The surface this binder covers is made mostly of neighbouring β-strands, with a few helix and loop residues at its rim. Its middle is greasy, lined with aromatic and small aliphatic side chains, while its edges offer hydroxyls, a histidine, an asparagine and a lysine. It belongs to the pyridoxamine 5'-phosphate oxidase putative domain-containing protein from Enterococcus, and the chain shown may be only one domain of it. The binder is a helical minibinder of 78 residues. All structures and binding outcomes here were computed from predicted interfaces; none has been measured.

Target sequence: MDKDIEALLKRADTFTLTTIDSRGFPHVIAVSKPLERSGFHYFKFYINMDGKTAENIKKNRAGSLFCVDSAKHESLALKGYFFLEEIEGYEALTAKLNDFQQQLEYHHPVLAVFETLSVKHYKDNQTEIIDG
Starting binder sequence: SEKEKFALIALLAAVAAFTMDDPKMLNAMFDLLAKLQNGGDVQEILAALKKIVEDNPSSFSEAIQELVKDYEDFMKSQ

The predicted pose of the binder on its target:
């Protein structure tokens, strides 16, 4: 089970970040792989401070992550909290950016740090809940 | 456009996440996502999503139905 989750996290090219806007509605973005993660407990994503996602995080840290292997009908939905972290050691971090991320030219790049509270893992038409 | 495709990926993934406890709906979302990721037409996939949500009103919260409608309106304004 844990090996399957690690394999999915490694395979997924795109992660979906969901944050809560001031009206309580979800705001969703698709981002590349996290620049850093620790298993399924902790993720750092490269985002734009000037965007709606960062605005939402400043007001309400609650959020979720989602990644999927649609061909295998396997997915991972994580609930937890975001916080924003300023980039220190920018040269080392920018060396980790893929070609797409380098082309984004964000005005104020930051890290959205996600701390996982719970995980739903869908595989073989079954959902398993894992508290984190 | 690529912006439209990325926004639709995010929408499908959001809807999928909300249907994690409903395998029929979740698998339907996965099929649409796979089509989109394999170069499927954005407008056809959006229409299919809209139909699934409209045909299954008890399976989708009002917030999800509003999100789909907002994306549809965004696409029409392009």
């Amino acid at each position: 089970m844990d090996k399957d989750i690690e394999a999915l996290l490694k395979r997924a090219d795109t992660f979906t970040l969901t944050t809560i806007d001031s009206r309580g509605f979800p705001h969703v973005i698709a981002v590349s792989k996290p620049l850093e993660r620790s298993g399924f407990h902790y993720f750092k994503f490269y985002i734009n401070m000037d965007g709606k996602t960062a605005e939402n995080i400043k007001k309400n840290r609650a959020g979720s992550l989602f990644c999927v292997d649609s061909a295998k009908h396997e997915s991972l939905a994580l609930k937890g909290y975001f916080f924003l972290e300023e980039i220190e050691g920018y040269e080392a971090l920018t060396a980790k950016l893929n070609d797409f991320q380098q082309q984004l030219e964000y005005h104020h790049p930051v890290l959205a740090v996600f701390e996982t509270l719970s995980v739903k893992h869908y595989k073989d038409n079954q959902t398993e809940i894992i508290d984190g | 456009s690529e912006k439209e495709k990325f926004a639709l990926i995010a929408l499908l993934a959001a809807v999928a996440a909300f249907t994690m406890d409903d395998p029929k709906m979740l698998n339907a979302m996965f099929d649409l996502l796979a089509k989109l990721q394999n170069g499927g037409d954005v407008q056809e996939i959006l229409a299919a999503l809209k139909k699934i949500v409209e045909d299954n009103p008890s399976s989708f919260s009002e917030a999800i139905q509003e999100l789909v409608k907002d994306y549809e309106d965004f696409m029409k304004s392009q």

In the starting model, two binder helices made the main contacts. On helix 1, F6 packed on the target's A30, A14 on V28, and A13, A16, A17 and M20 on F66. M20 also reached A77, K120 and Y122, and its backbone hydrogen-bonded to T127. Just beyond, binder D21 formed a salt bridge with the target's K120. On helix 2, P23 and L26 packed on Y122, F30 filled a pocket around V68, S70, H73, S75 and Y122, N27 hydrogen-bonded to H73, Y122 and N125, and Q37 to S70. Each variant below was compared with the reference, meaning the best design up to that point.

The first edit was L26M, on helix 2, where the leucine packed on the target's Y122. Judged against the reference, L26M was predicted to confer no change in binding, and the reference stayed as it was. The model did not settle on a position for the methionine, so the contacts say little. Leucine and methionine are both nonpolar and similar in size, which may be why the swap was neutral.

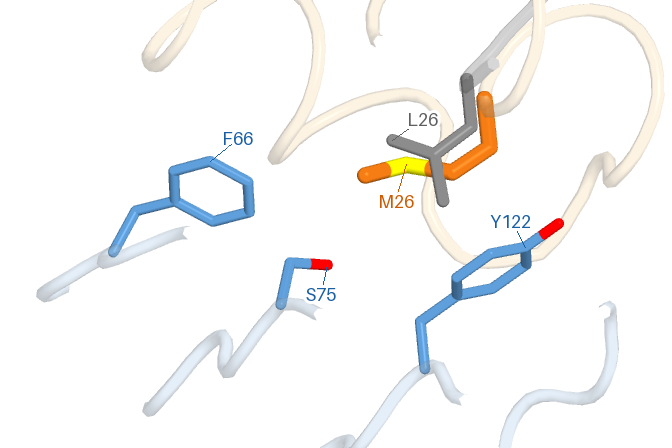
Close-up of L26M with the target's F66, S75 and Y122; the old side chain is gray, the new one orange and the target's residues blue. The close-ups each come from a single predicted structure, whose polar contacts are dashed; a bond that most other predictions lack is treated as absent in the text.

The next variant combined A10R and A14P, both on helix 1. A10 lay lightly against the target's T16, V28, I29 and A30, and A14 packed on V28. The pair of changes seemed to hurt predicted binding, and the reference was kept. Neither new side chain was placed reliably. Arginine is large and charged beside a nonpolar strand, and proline tends to break helices; either could be to blame, and the pair cannot be separated.

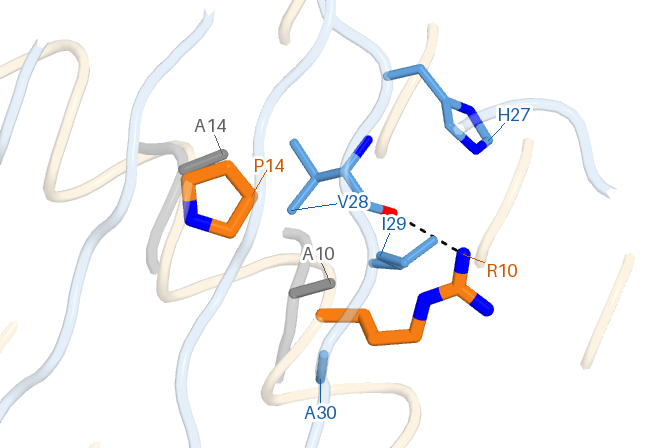
Close-up of A10R and A14P with the target's H27, V28, I29 and A30.

A17E stood alone, on the face of helix 1 where the alanine packed on the target's F66. The A17E variant probably binds more strongly, according to the prediction, and it became the reference. The glutamate still packed on F66 and added a hydrogen bond to the target's S64. A longer, polar side chain could plausibly use that hydroxyl, which alanine could not.

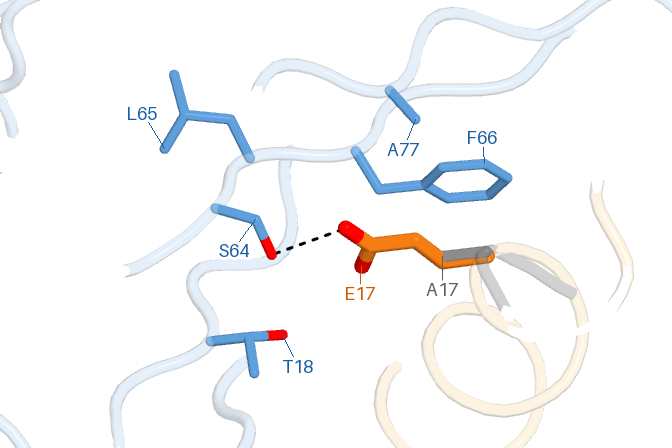
Close-up of A17E with the target's T18, S64, L65, F66 and A77.

L26M then returned, this time with F30I. On helix 2, L26 packed on the target's Y122, and F30 on V68, S70, H73, S75 and Y122. Carrying both edits, the binder was predicted to form an interaction with the target stronger than that of the reference, so both were carried forward. M26 now packed on F66 as well as Y122, while I30 kept all of the phenylalanine's contacts except S75. L26M had been neutral alone, so the gain may come from F30I or from the two together.

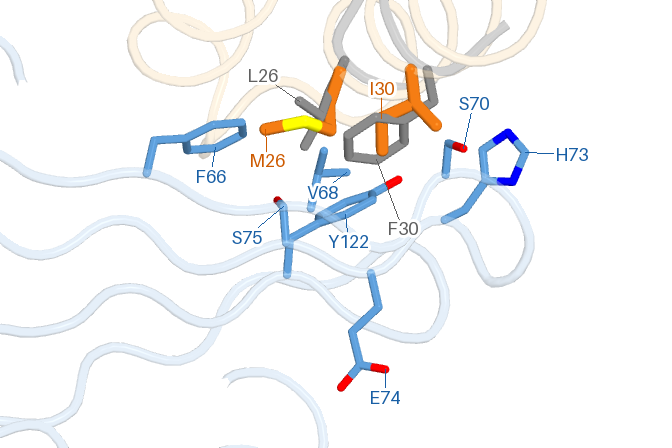
Close-up of F30I and L26M with the target's F66, V68, S70, H73, E74, S75 and Y122.

Three edits on helix 1 followed: L11M, A16D and E17Q. L11 only grazed the target's V28, A16 packed on F66, and E17 hydrogen-bonded to S64 while packing on F66 and A77. For this variant, predicted target affinity versus the reference was much lower, and none of the edits was kept. None of the new side chains had a dependable position. Placing a charged aspartate where alanine had met an aromatic ring is one likely cost, but the edits were not tested singly.

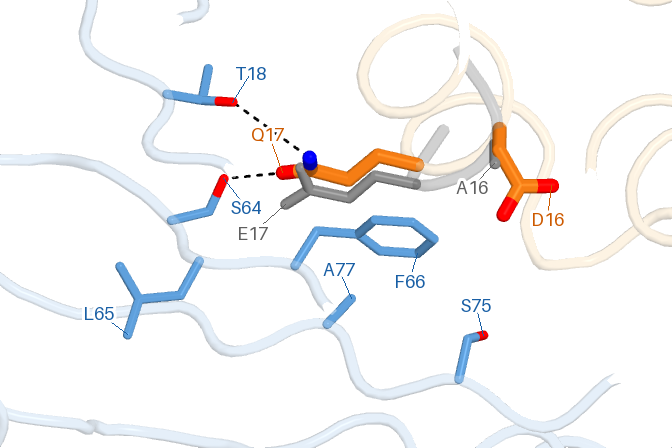
Close-up of E17Q and A16D with the target's T18, S64, L65, F66, S75 and A77.

F6M, T19V and E62P came next. F6, near the start of helix 1, packed on the target's A30 and F100; T19 on helix 1 and E62 on helix 4 had no steady contact. Judged against the reference, the trio was predicted to confer no change in binding, and the reference stood. M6 kept A30 but lost F100, while M20 gained a contact with S75. Methionine is also nonpolar, which may explain why this exchange was tolerated.

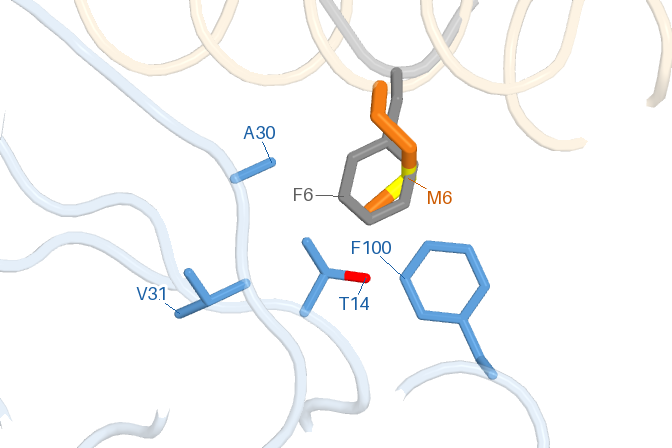
Close-up of F6M with the target's T14, A30, V31 and F100.

E2Q changed a residue at the start of helix 1 that had no steady target contact. The change seemed to do nothing to predicted binding, and the reference was retained. Q2 made no steady contact either. Removing a charge that was not engaged with the target would be expected to matter little.

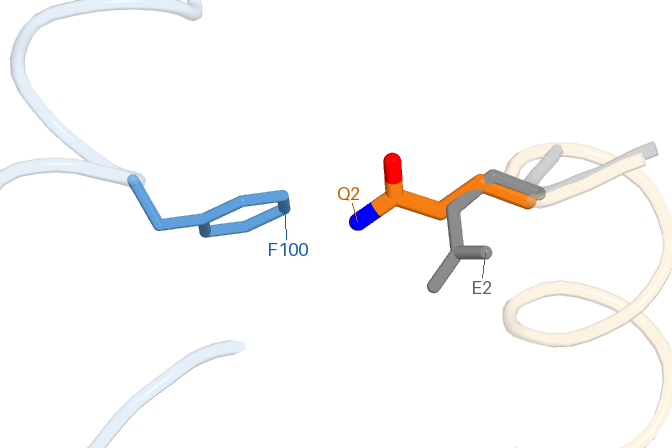
Close-up of E2Q with the target's F100.

E17L and M20P altered helix 1 together. E17 hydrogen-bonded to the target's S64 and packed on F66 and A77; M20 packed on A77, K120, H121 and Y122, with its backbone hydrogen-bonded to T127. This variant probably binds less strongly, by the model's estimate, and was set aside. L17 still packed on S64, F66 and A77 but lost the hydrogen bond, and P20 lost every steady contact. The loss of methionine's broad packing is a plausible cause, though E17L may contribute.

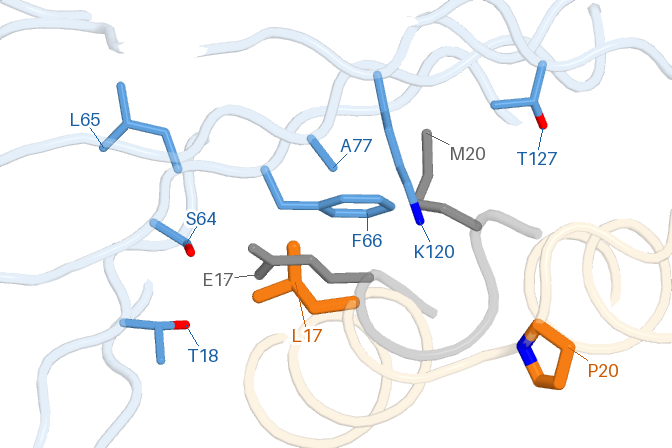
Close-up of E17L and M20P with the target's T18, S64, L65, F66, A77, K120 and T127.

Next came F6M, I30F and A63Y. F6 packed on the target's A30 and F100, I30 on V68, S70, H73 and Y122, and A63, on helix 4, on F25. Carrying these edits, the binder was predicted to form an interaction stronger than that of the reference, and all three were adopted. M6 touched A30, V31 and F100; F30 regained S75 and added F66; Y63 packed on P26 as well as F25. The D21 salt bridge with K120 dropped out of this model. The larger aromatic side chains offer more packing surface, a reasonable explanation, but the credit belongs to the set.

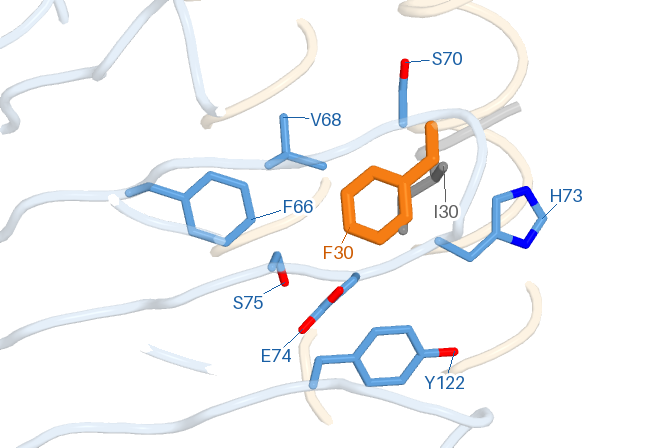
Close-up of I30F with the target's F66, V68, S70, H73, E74, S75 and Y122.

N27H and E66F were tried together. On helix 2, N27 hydrogen-bonded to the target's H73, Y122 and N125 and packed on H73. On helix 4, E66 formed a salt bridge with R23 and packed on F25. Predicted target affinity versus the reference was much lower, so neither edit was kept. H27 retained a hydrogen bond only to Y122, and F66 of the binder kept the F25 contact without the salt bridge. Lost polar pairing at both sites fits the result.

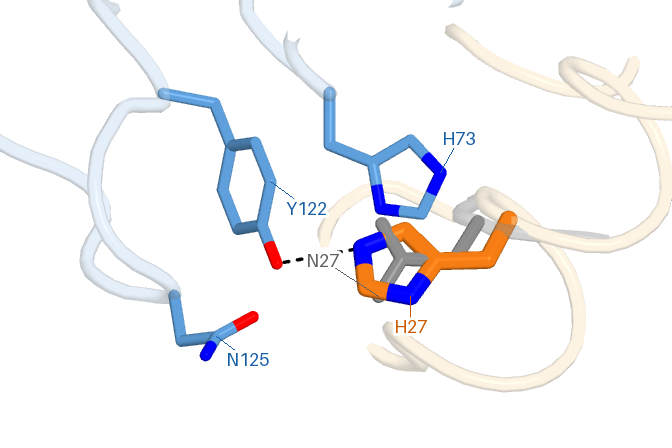
Close-up of N27H with the target's H73, Y122 and N125.

E17K tested the same helix 1 position by itself. E17 hydrogen-bonded to the target's S64 and packed on F66. Judged against the reference, E17K was predicted to confer greatly diminished binding, and the glutamate remained. Yet K17 kept both contacts, so they do not explain the drop. The reversal of charge is the plainest suspect, and some packing elsewhere, including F18 on P26, was also lost.

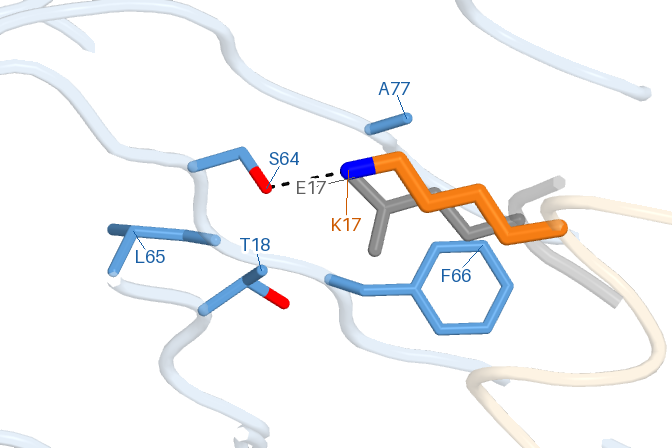
Close-up of E17K with the target's T18, S64, L65, F66 and A77.

A14S, also alone, replaced the helix 1 alanine that packed on the target's V28. The change seemed to hurt predicted binding badly, and it was not carried forward. S14 still packed on V28, while I9 lost its contact with A30. One possible reason is that serine sets a polar hydroxyl against a nonpolar valine.

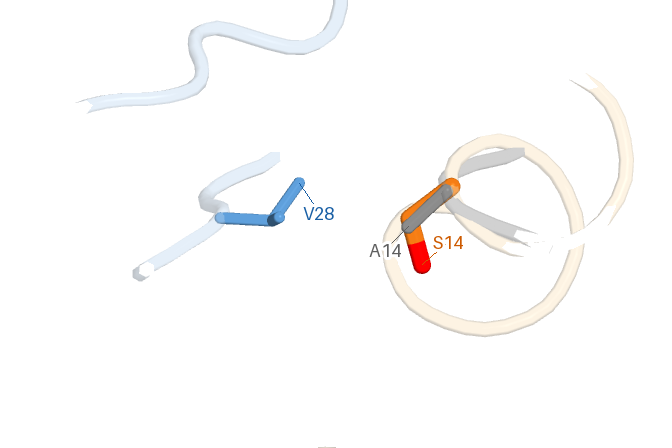
Close-up of A14S with the target's V28.

A16V and P23Y paired helix 1 with the start of helix 2. A16 packed on the target's F66, and P23 on Y122 and N125. The variant probably binds far less strongly, the model suggests, and the reference held. V16 kept F66; Y23 kept both its contacts and even gained a hydrogen bond to T127. Losses lay elsewhere, among them I9 on A30 and F30 on F66. Added bulk may have disturbed the fit, but the contacts do not say which edit mattered.

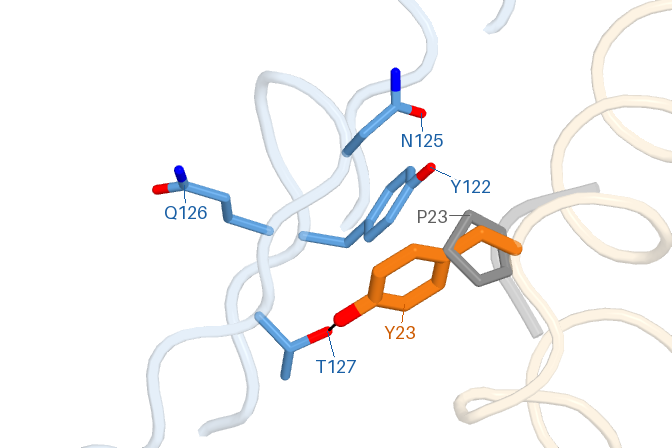
Close-up of P23Y with the target's Y122, N125, Q126 and T127.

E17D and L67F came as a pair. E17 hydrogen-bonded to the target's S64 and packed on F66, while L67, on helix 4, packed on V28. Carrying them, the binder was predicted to form an interaction much weaker than that of the reference, and both were dropped. D17 kept F66 but lost the hydrogen bond, whereas F67 added P26 to V28. Aspartate keeps the charge on a shorter side chain, so lost reach to S64 may be part of the cause.

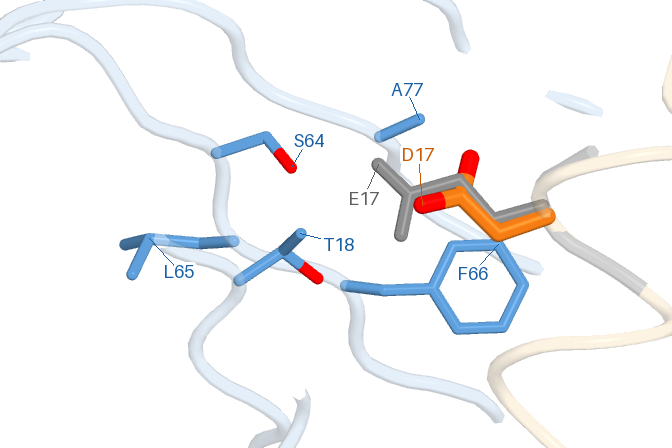
Close-up of E17D with the target's T18, S64, L65, F66 and A77.

A10M and Q37L followed. On helix 1, A10 packed on the target's V28, I29 and A30; on helix 2, Q37 hydrogen-bonded to S70. Predicted target affinity versus the reference was much lower, and the reference did not change. Neither replacement was placed with confidence. Methionine is bulkier than alanine, and leucine cannot make a side-chain hydrogen bond, so either edit could have cost binding.

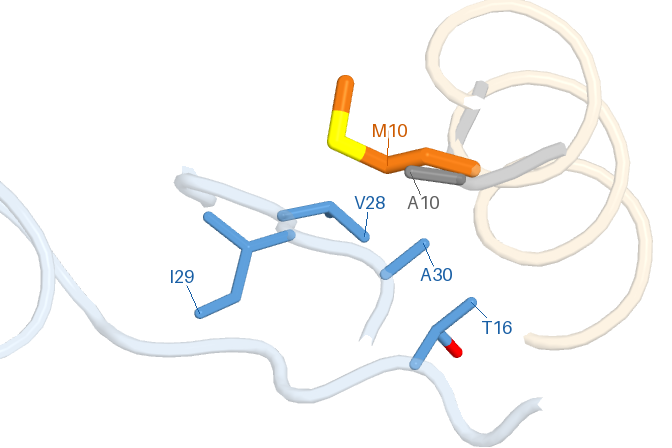
Close-up of A10M with the target's T16, V28, I29 and A30.

N27D and Y63Q were then combined. N27 hydrogen-bonded to the target's H73, Y122 and N125 and packed on H73; Y63 packed on F25 and P26. Judged against the reference, the pair was predicted to confer greatly diminished binding, and neither was retained. D27 kept only the hydrogen bond to H73, while Q63 still packed on F25 and P26 but without an aromatic ring. The reduced hydrogen bonding at position 27 is a likely contributor, not a proven one.

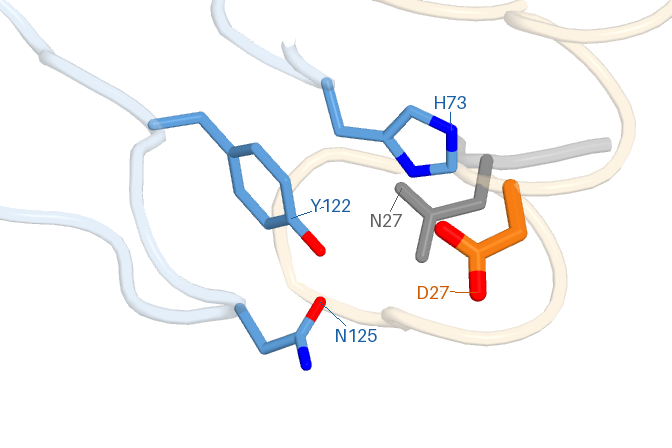
Close-up of N27D with the target's H73, Y122 and N125.

A14G went back to helix 1 as a single edit, at the alanine packed on the target's V28. The change seemed to help, in the model's prediction, and glycine was carried forward. G14 only brushed V28, but M20 regained F66 and Y122, and E17 regained A77. F30 lost F66, and N27 no longer packed on H73. Less bulk at this spot may let the helix settle better, which would outweigh the small contact given up.

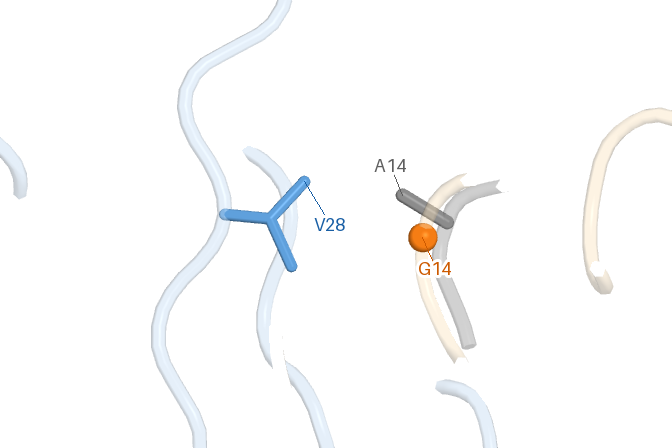
Close-up of A14G with the target's V28.

That variant is the overall best. It carries F6M, A14G, A17E, L26M and A63Y relative to the start, with phenylalanine again at position 30, and its predicted binding is far better than the starting design's.

Final binder sequence: SEKEKMALIALLAGVAEFTMDDPKMMNAMFDLLAKLQNGGDVQEILAALKKIVEDNPSSFSEYIQELVKDYEDFMKSQ

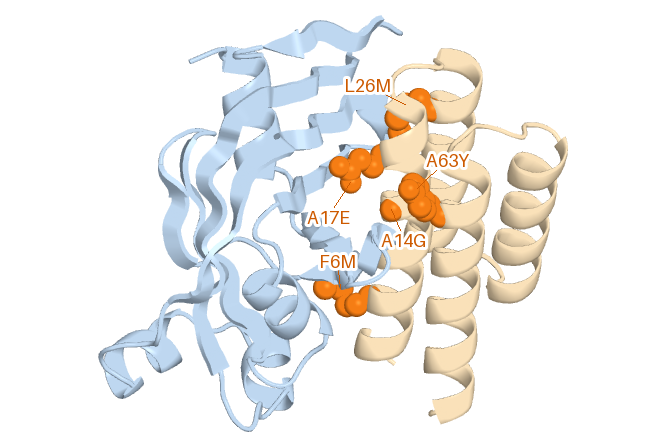
The whole final complex, with the target pale blue, the binder pale orange and the side chains that differ from the start shown as orange spheres.

The predictions favor a binder whose helix 1 lies close against the target's strands. Position 14 wants to be very small and nonpolar: glycine beat alanine, and serine alone was costly. Alanine is the safest choice at 10 and 16, where every replacement came in a losing combination. Position 17 favors glutamate, with both its negative charge and its length; lysine failed alone, while glutamine, leucine and aspartate failed only alongside other edits. Position 20 appears to need a long, flexible nonpolar side chain such as methionine to span F66, A77 and Y122, and proline there is best avoided.

On helix 2, asparagine at 27 suits the polar group of H73, Y122 and N125, and both substitutes lost hydrogen bonds in losing pairs. Position 30 calls for a sizeable nonpolar side chain; phenylalanine and isoleucine each appeared in improved combinations, so their ranking is unsettled. Methionine is acceptable at 26 and 6. Glutamine at 37, facing S70, is worth keeping, though its loss was tested only with A10M.

On helix 4, an aromatic residue at 63 can cover F25 and P26, and glutamate at 66 can pair with R23, though neither effect was isolated. Overall, the predictions favor nonpolar packing in the middle, matched polar partners at the edges, and caution about bulk, misplaced charge or proline where helix 1 meets the strands.